# Nanobody variants against a YdhG-like protein

The target is a YdhG-like domain-containing protein from Streptomycetaceae.

Target sequence: MDRVQEYIDAIPPGHRPLFDRVSGLILKEFPQVSVALSYGMPTYRVGKRRLYIGVWWHGVSIYGWGTDRDGGFSARHPTLISGKATIRLRSMDMAAVTDDELRALIRAALTA

Starting nanobody, numbered sequentially along the chain: EVQLVESGGGVVQPGRSLRLSCAASGFTIKDYMMHWVRQAPGKGLEWIGNIFLEGETEYNPSLKSLVTISRDDSTNTLYLQMNSLRAEDTAIYYCARQGEFSYGLSDLYWGKGTLVTVSS

Modelled complex:
């Protein structure tokens, strides 16, 4: 808990709103989610499922979802997909992605 | 002690390819997110990409078609393949390991860097 909060407190102001948007949607959809650091980034775990949310100089990346467990996100936003299973969001991408799309991704990734 | 040693830099002609290596010691490379970052003369740091998990990668979109990051877990070595090099790719190239409690580039364990000069 303290180490996750230390990570969050250190996020630069330019990226904090994007992180808070994604994190907030996870917490709303899964209020009992456990949050810890893994691979040096906040990791949101429900049972055996998890999402990694990393903040980088370019913005926020979402890892750990499954290719068939993304709620249609990659089909709608192929240019935001990096490699096999990474979603990359920059500040300029915030307007292009809706909260409903992010919620669909989160539900698909973390539902057993 | 965490150590990262880059090699493979040097002078290369425009249009050529070059592969950089980063030998890691003091930790198991597959257990951490690893990065390549570069700094051109007089410029700030530019993130190139990362690799972690089962070899999953992410790249700076402006460089995506020109670079490939790979990892050899048996030799504990990180690689950067660069293709179609241009004069603007002249930079010091660093490999870096993500810290255990960190975000972004501010908490990385950095190598010493290797200089790549793209010149005729």
């Amino acid at each position: 808990m303290d180490r996750v909060q230390e990570y969050i407190d250190a996020i630069p102001p330019g990226h904090r709103p994007l992180f808070d948007r994604v994190s907030g949607l996870i917490l709303k959809e899964f209020p009992q989610v456990s949050v810890a650091l893994s691979y040096g980034m906040p990791t949101y775990r429900v049972g055996k499922r998890r999402l990694y949310i990393g903040v980088w100089w370019h913005g926020v990346s979402i890892y750990g979802w499954g290719t068939d467990r993304d709620g249609g996100f990659s089909a709608r936003h192929p240019t935001l997909i990096s490699g096999k299973a990474t979603i990359r969001l920059r500040s300029m991408d915030m307007a292009a992605v809706t909260d409903d799309e992010l919620r669909a991704l989160i539900r698909a990734a973390l539902t057993a | 002690e965490v150590q990262l040693v880059e090699s493979g830099g040097g002078v290369v002609q425009p249009g050529r390819s070059l592969r950089l290596s980063c030998a890691a010691s003091g930790f198991t490379i597959k257990d951490y997110m690893m990065h390549w970052v570069r700094q051109a003369p007089g410029k700030g740091l530019e993130w190139i990409g990362n690799i972690f998990l089962e070899g999953e990668t992410e790249y700076n979109p402006s460089l995506k078609s020109l670079v490939t990051i790979s990892r050899d877990d048996s030799t504990n070595t990180l690689y950067l393949q660069m293709n179609s090099l241009r004069a603007e790719d002249t930079a010091i190239y660093y490999c870096a390991r993500q810290g255990e409690f960190s975000y972004g580039l501010s908490d990385l364990y950095w190598g010493k860097g290797t200089l790549v000069t793209v010149s005729s």

All structures and binding effects here are computed predictions, not experimental measurements.

## The three binding loops

Is Y32→W, in the binder's CDR1, favourable for binding? The starting design, our first baseline, has no reliable pose, so the tyrosine's partners are unknown. The edit is predicted to be neutral and is not kept. The larger ring leaves the pose unresolved.

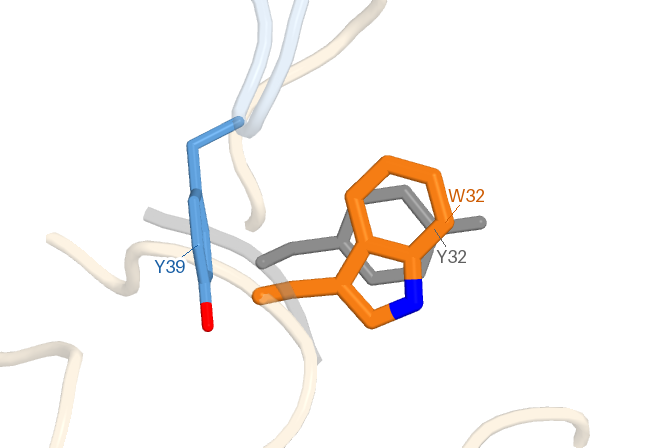
Y32→W near target Y39, with the old side chain gray, the new one orange and target residues blue. Each close-up shows one of several predicted models, with close polar atoms joined by dashes; a bond that most other predictions lack is treated as absent in the text.

Do E58→Y in CDR2 and F101→W and L105→I in CDR3, all without known partners, together affect binding? They seem to: predicted binding weakens. The pose stays uncertain, and no single edit can be blamed.

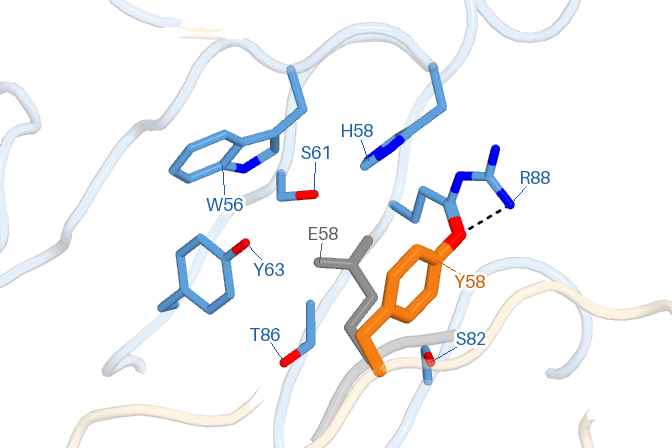
E58→Y among target S61, Y63, T86 and R88.

What affinity change is expected from Y59→R, which replaces a CDR2 ring of unknown contacts with a positive charge? None to speak of. This variant also lacks a dependable pose.

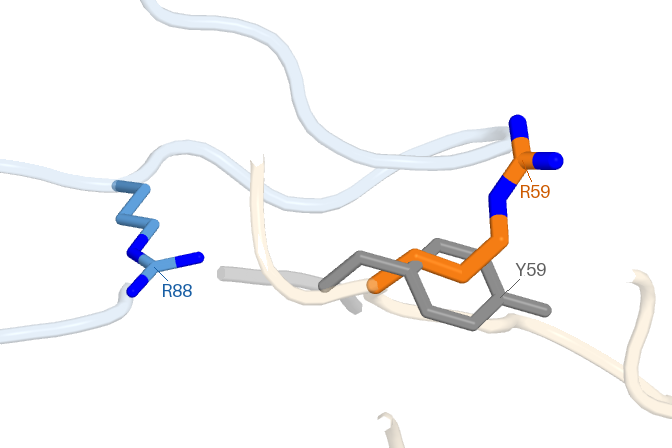
Y59→R near target R88.

Is F101→D, which trades a CDR3 ring of uncertain placement for a small acid, worth pursuing? No, it is predicted to bind worse. Losing hydrophobic surface may matter, but no trustworthy contacts confirm this.

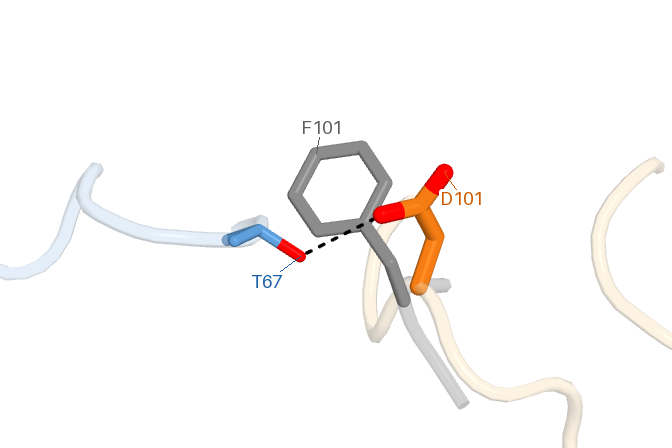
F101→D near target T67, with the old binder laid onto the new pose.

How does E56→K, a charge reversal at a CDR2 site with unresolved partners, affect the bound state? The modelled complex is destabilised. The pose remains unclear, though repulsion from a positive target residue would fit.

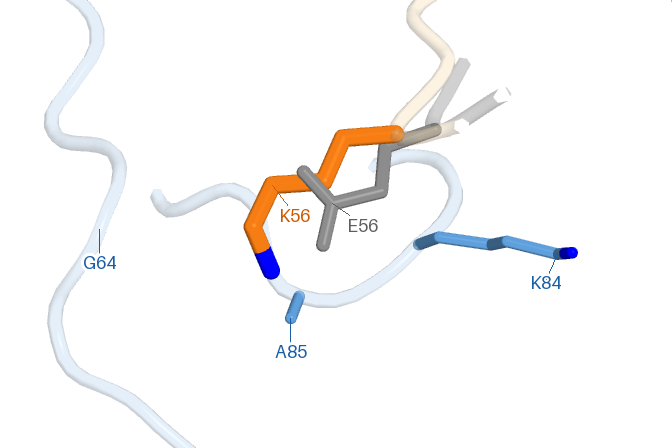
E56→K near target G64, K84 and A85.

Are Y32→S in CDR1, L53→G in CDR2 and G99→D in CDR3 favourable together, again with no known contacts to go on? They are predicted to be strongly favourable, and this variant becomes the baseline. A pose emerges in which binder S32 and G53 graze target Y39, while binder D99 has no lasting partner. Smaller side chains may let the loops approach, but this variant cannot apportion the credit.

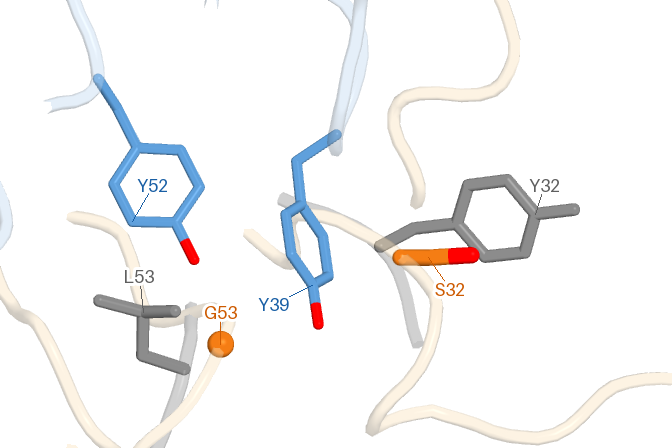
L53→G and Y32→S near target Y39 and Y52.

## CDR2 and the base of CDR3

Binder E56 forms a salt bridge with target R50 and rests against target G64. Does E56→W affect binding? It seems to: computed binding weakens. The tryptophan lies against target R50, Y52 and G64, and binder E54 takes up the salt bridge. Since lysine also fared worse, position 56 probably prefers an acid.

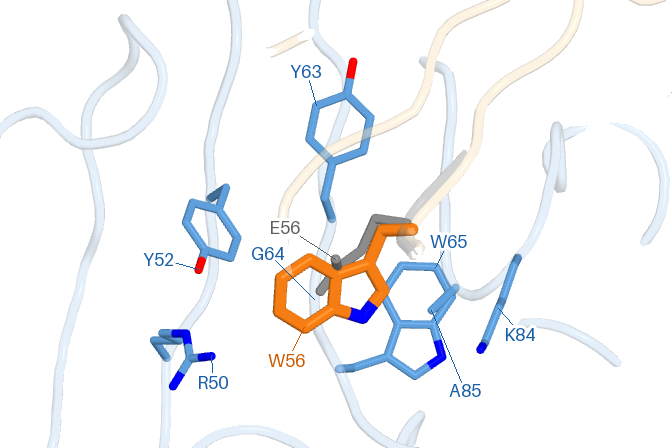
E56→W among target R50, Y52 and G64.

Binder D99 has no steady target contact, so what affinity change is expected from reverting it with D99→G? An increase, making this the baseline. Glycine has no steady contact either, but binder H35 now meets target W56 and binder Y103 meets target A10, while some other contacts lapse. Glycine's flexibility may help CDR3 settle.

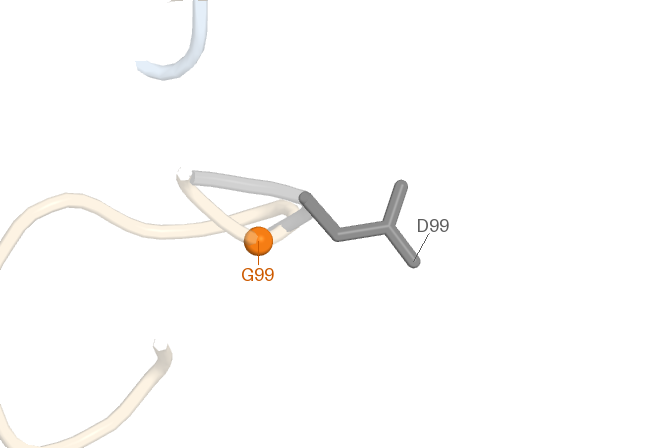
D99→G, with no target residue close enough to be drawn.

In CDR2, binder F52 nestles among target Y39, M41, Y52 and Y63. Is F52→Y worth pursuing? No, it is predicted to bind far worse. The ring loses target M41, and binder T57 loses its hydrogen bonds to target K84 and T86. The added hydroxyl probably fits this largely hydrophobic pocket poorly and displaces the loop.

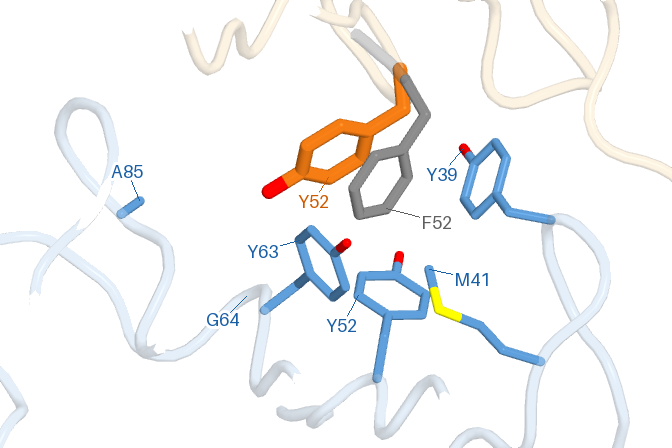
Binder F52→Y among target Y39, M41, Y52 and Y63.

Binder G53 and G55 brush target Y39 and K84 respectively, and binder Q98 leans on target W56. What do G53→V, G55→Q and Q98→W do to the bound state? They greatly destabilise it in the model. The valine meets target Y39, the tryptophan retains target W56, and the glutamine finds no stable partner. Binder T57 loses its hydrogen bonds to target K84, suggesting that the combined bulk shifts CDR2.

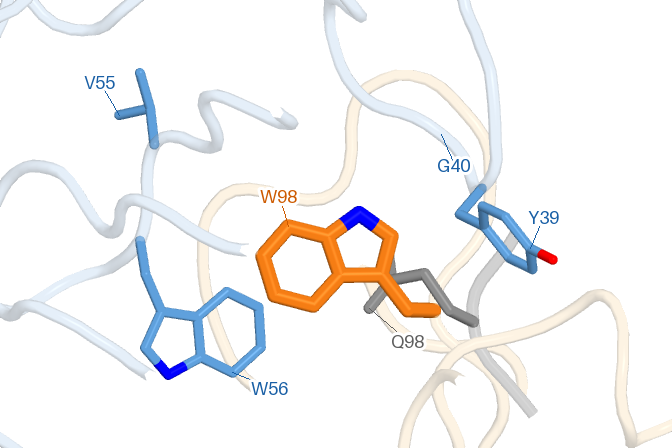
Q98→W near target Y39, G40, V55 and W56.

## The tip of CDR3

Binder Y103 sits against Y7 and A10 on a target helix. Is Y103→F favourable or unfavourable? It is predicted to be favourable and joins the baseline. The ring keeps both partners and adds target I11, P12 and V55, while binder S102 gains hydrogen bonds to target Y7, G40 and V55. Without its hydroxyl, the ring likely sits deeper in this nonpolar patch.

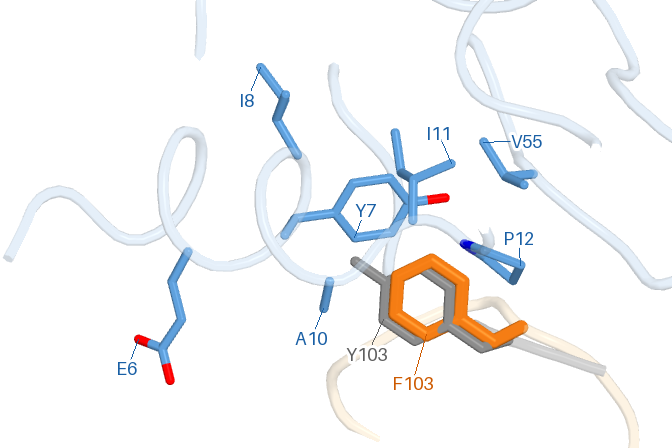
Y103→F among target Y7, A10, I11, P12 and V55.

Binder F101 touches target E6, Y7 and L37, binder S102 makes those hydrogen bonds, and binder L105 skims target W57. Do F101→M, S102→A and L105→V affect binding? Apparently so: modelled binding weakens. Methionine loses target L37 and alanine loses the hydrogen bonds, although valine sits closer against target W57. Losing the ring is a plausible cause, but the edits are not separated.

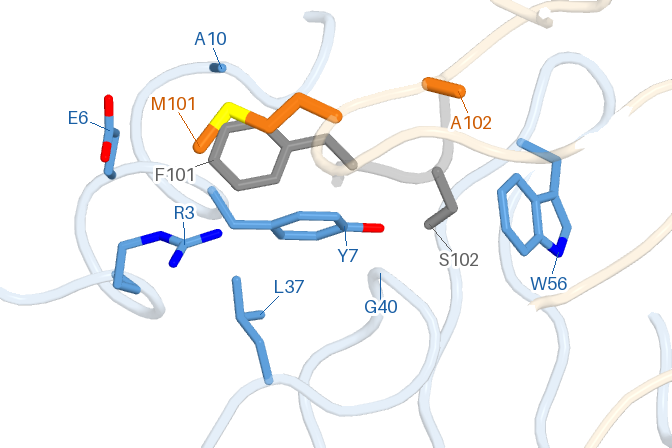
F101→M and S102→A near target E6, Y7, L37 and G40.

What affinity change is expected from S102→G alone, which removes that hydrogen-bonding serine? Essentially none, and the baseline keeps serine. Glycine only grazes target V55 and W56. The lost bonds therefore seem to contribute little overall, perhaps because water can satisfy the same groups.

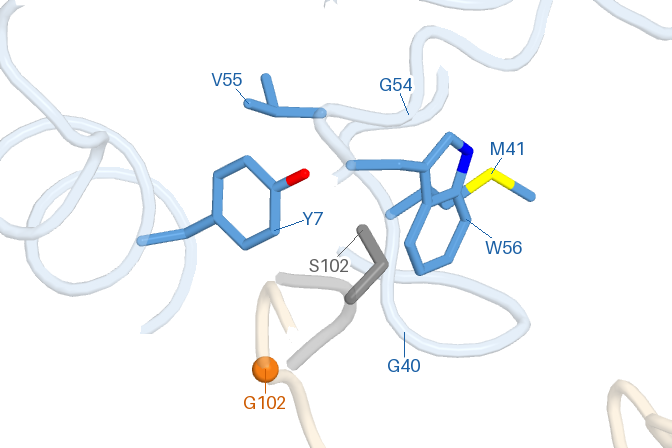
S102→G near target Y7, G40, V55 and W56.

## Around target Y39 and the S82 loop

Binder G53 makes only glancing contact with target Y39. Is G53→L, restoring the starting residue, worth pursuing? No, predicted binding is far worse. Leucine reaches target Y39 and Y52, but binder F52 loses target Y52 and binder M33 loses target M41. It probably wedges its neighbours away, which suggests that L53→G contributed much to the earlier three-edit gain.

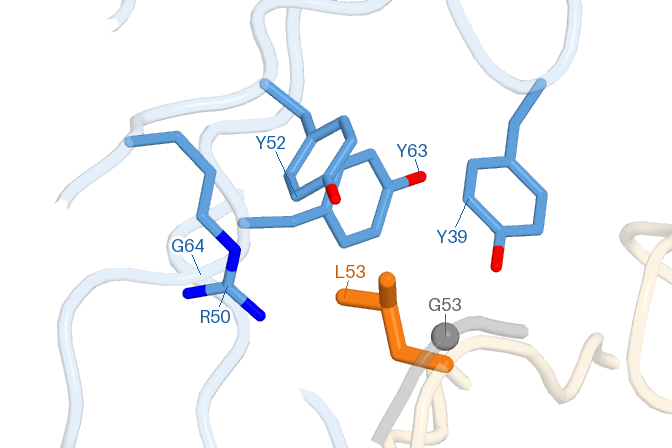
G53→L near target Y39, R50, Y52 and Y63.

How does G53→I, branching closer to the backbone at the same lightly touching site, affect the bound state? The computed complex is destabilised. Isoleucine presses on target Y39, while binder E56 loses its salt bridge to target R50. As with leucine, there appears to be too little room.

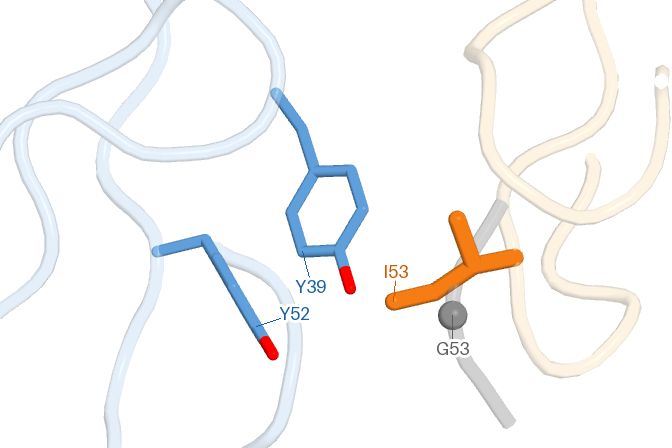
G53→I near target Y39 and Y52.

Binder Y59 lies against target G83, and its backbone hydrogen-bonds to target S82. Is Y59→L favourable or unfavourable? Neither; the prediction is neutral, and tyrosine stays. Leucine keeps the backbone bond but loses the packing. Arginine was also neutral, so this side chain probably matters little.

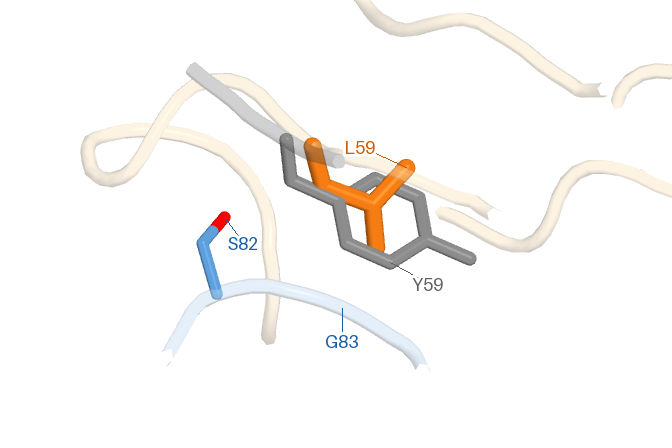
Y59→L near target S82 and G83.

Binder K30 in CDR1 skims target Y39, binder N50 in CDR2 brushes target W56 and Y63, and binder T57 hydrogen-bonds to target K84 and T86. Do K30→R, N50→D and T57→H affect binding? They seem to: predicted binding weakens. Arginine remains peripheral, and aspartate gains a hydrogen bond to target Y63. Histidine lies against target G83 and K84 but loses the backbone-to-backbone bond with the latter, and binder Y59 loses its hold on target S82. Disturbed backbone pairing or a partly buried acid could be responsible.

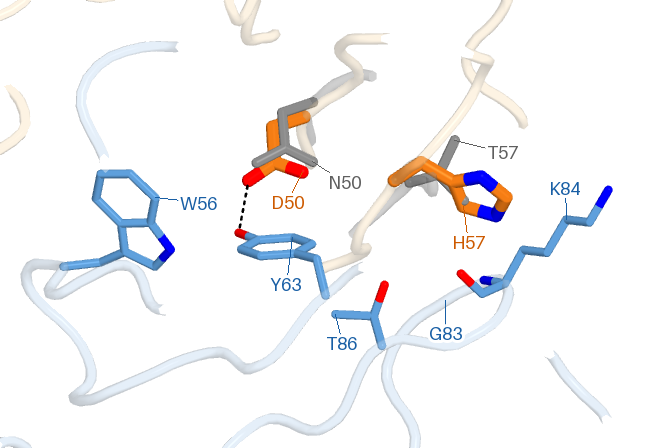
T57→H and N50→D near target W56, Y63, G83, K84 and T86.

## The whole interface

The best design carries Y32→S, L53→G and Y103→F. It is predicted to bind far better than the start, with moderate confidence in its modelled interface.

Final sequence: EVQLVESGGGVVQPGRSLRLSCAASGFTIKDSMMHWVRQAPGKGLEWIGNIFGEGETEYNPSLKSLVTISRDDSTNTLYLQMNSLRAEDTAIYYCARQGEFSFGLSDLYWGKGTLVTVSS

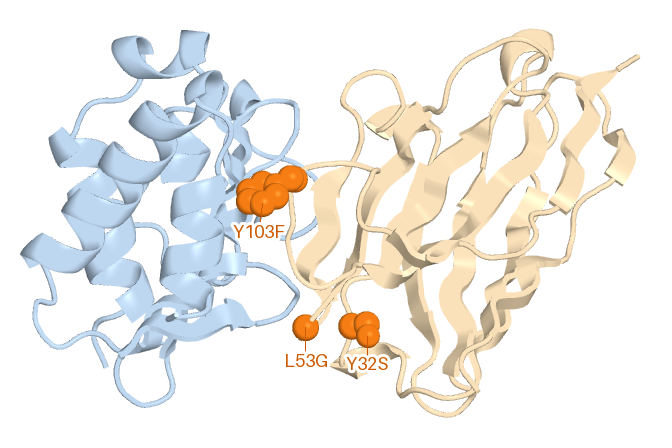
The final complex, with the target pale blue, the binder pale orange and side chains that differ from the start as orange spheres.

The predictions favour phenylalanine over tyrosine at two hydrophobic sites: binder F52 among target Y39, M41, Y52 and Y63, and binder F103 against target Y7, A10, I11, P12 and V55. They also favour glycine at binder position 53, probably for room, and at 99, possibly for flexibility. The ring of binder F101 looks worth keeping, on less direct evidence.

Around these sites, binder E56, E58 and E100 pair with target R50, R88 and R3 respectively, although only position 56 is edited alone. Binder T57 pairs with the target backbone at K84, and binder M33, H35 and Q98 surround target W56. Binder positions 59 and 102 tolerate the single edits tried.

On these predictions, a binder should avoid bulk at 53, hydroxyls on the rings at 52 and 103, aspartate at 99 or 101, and loss of the acid at 56.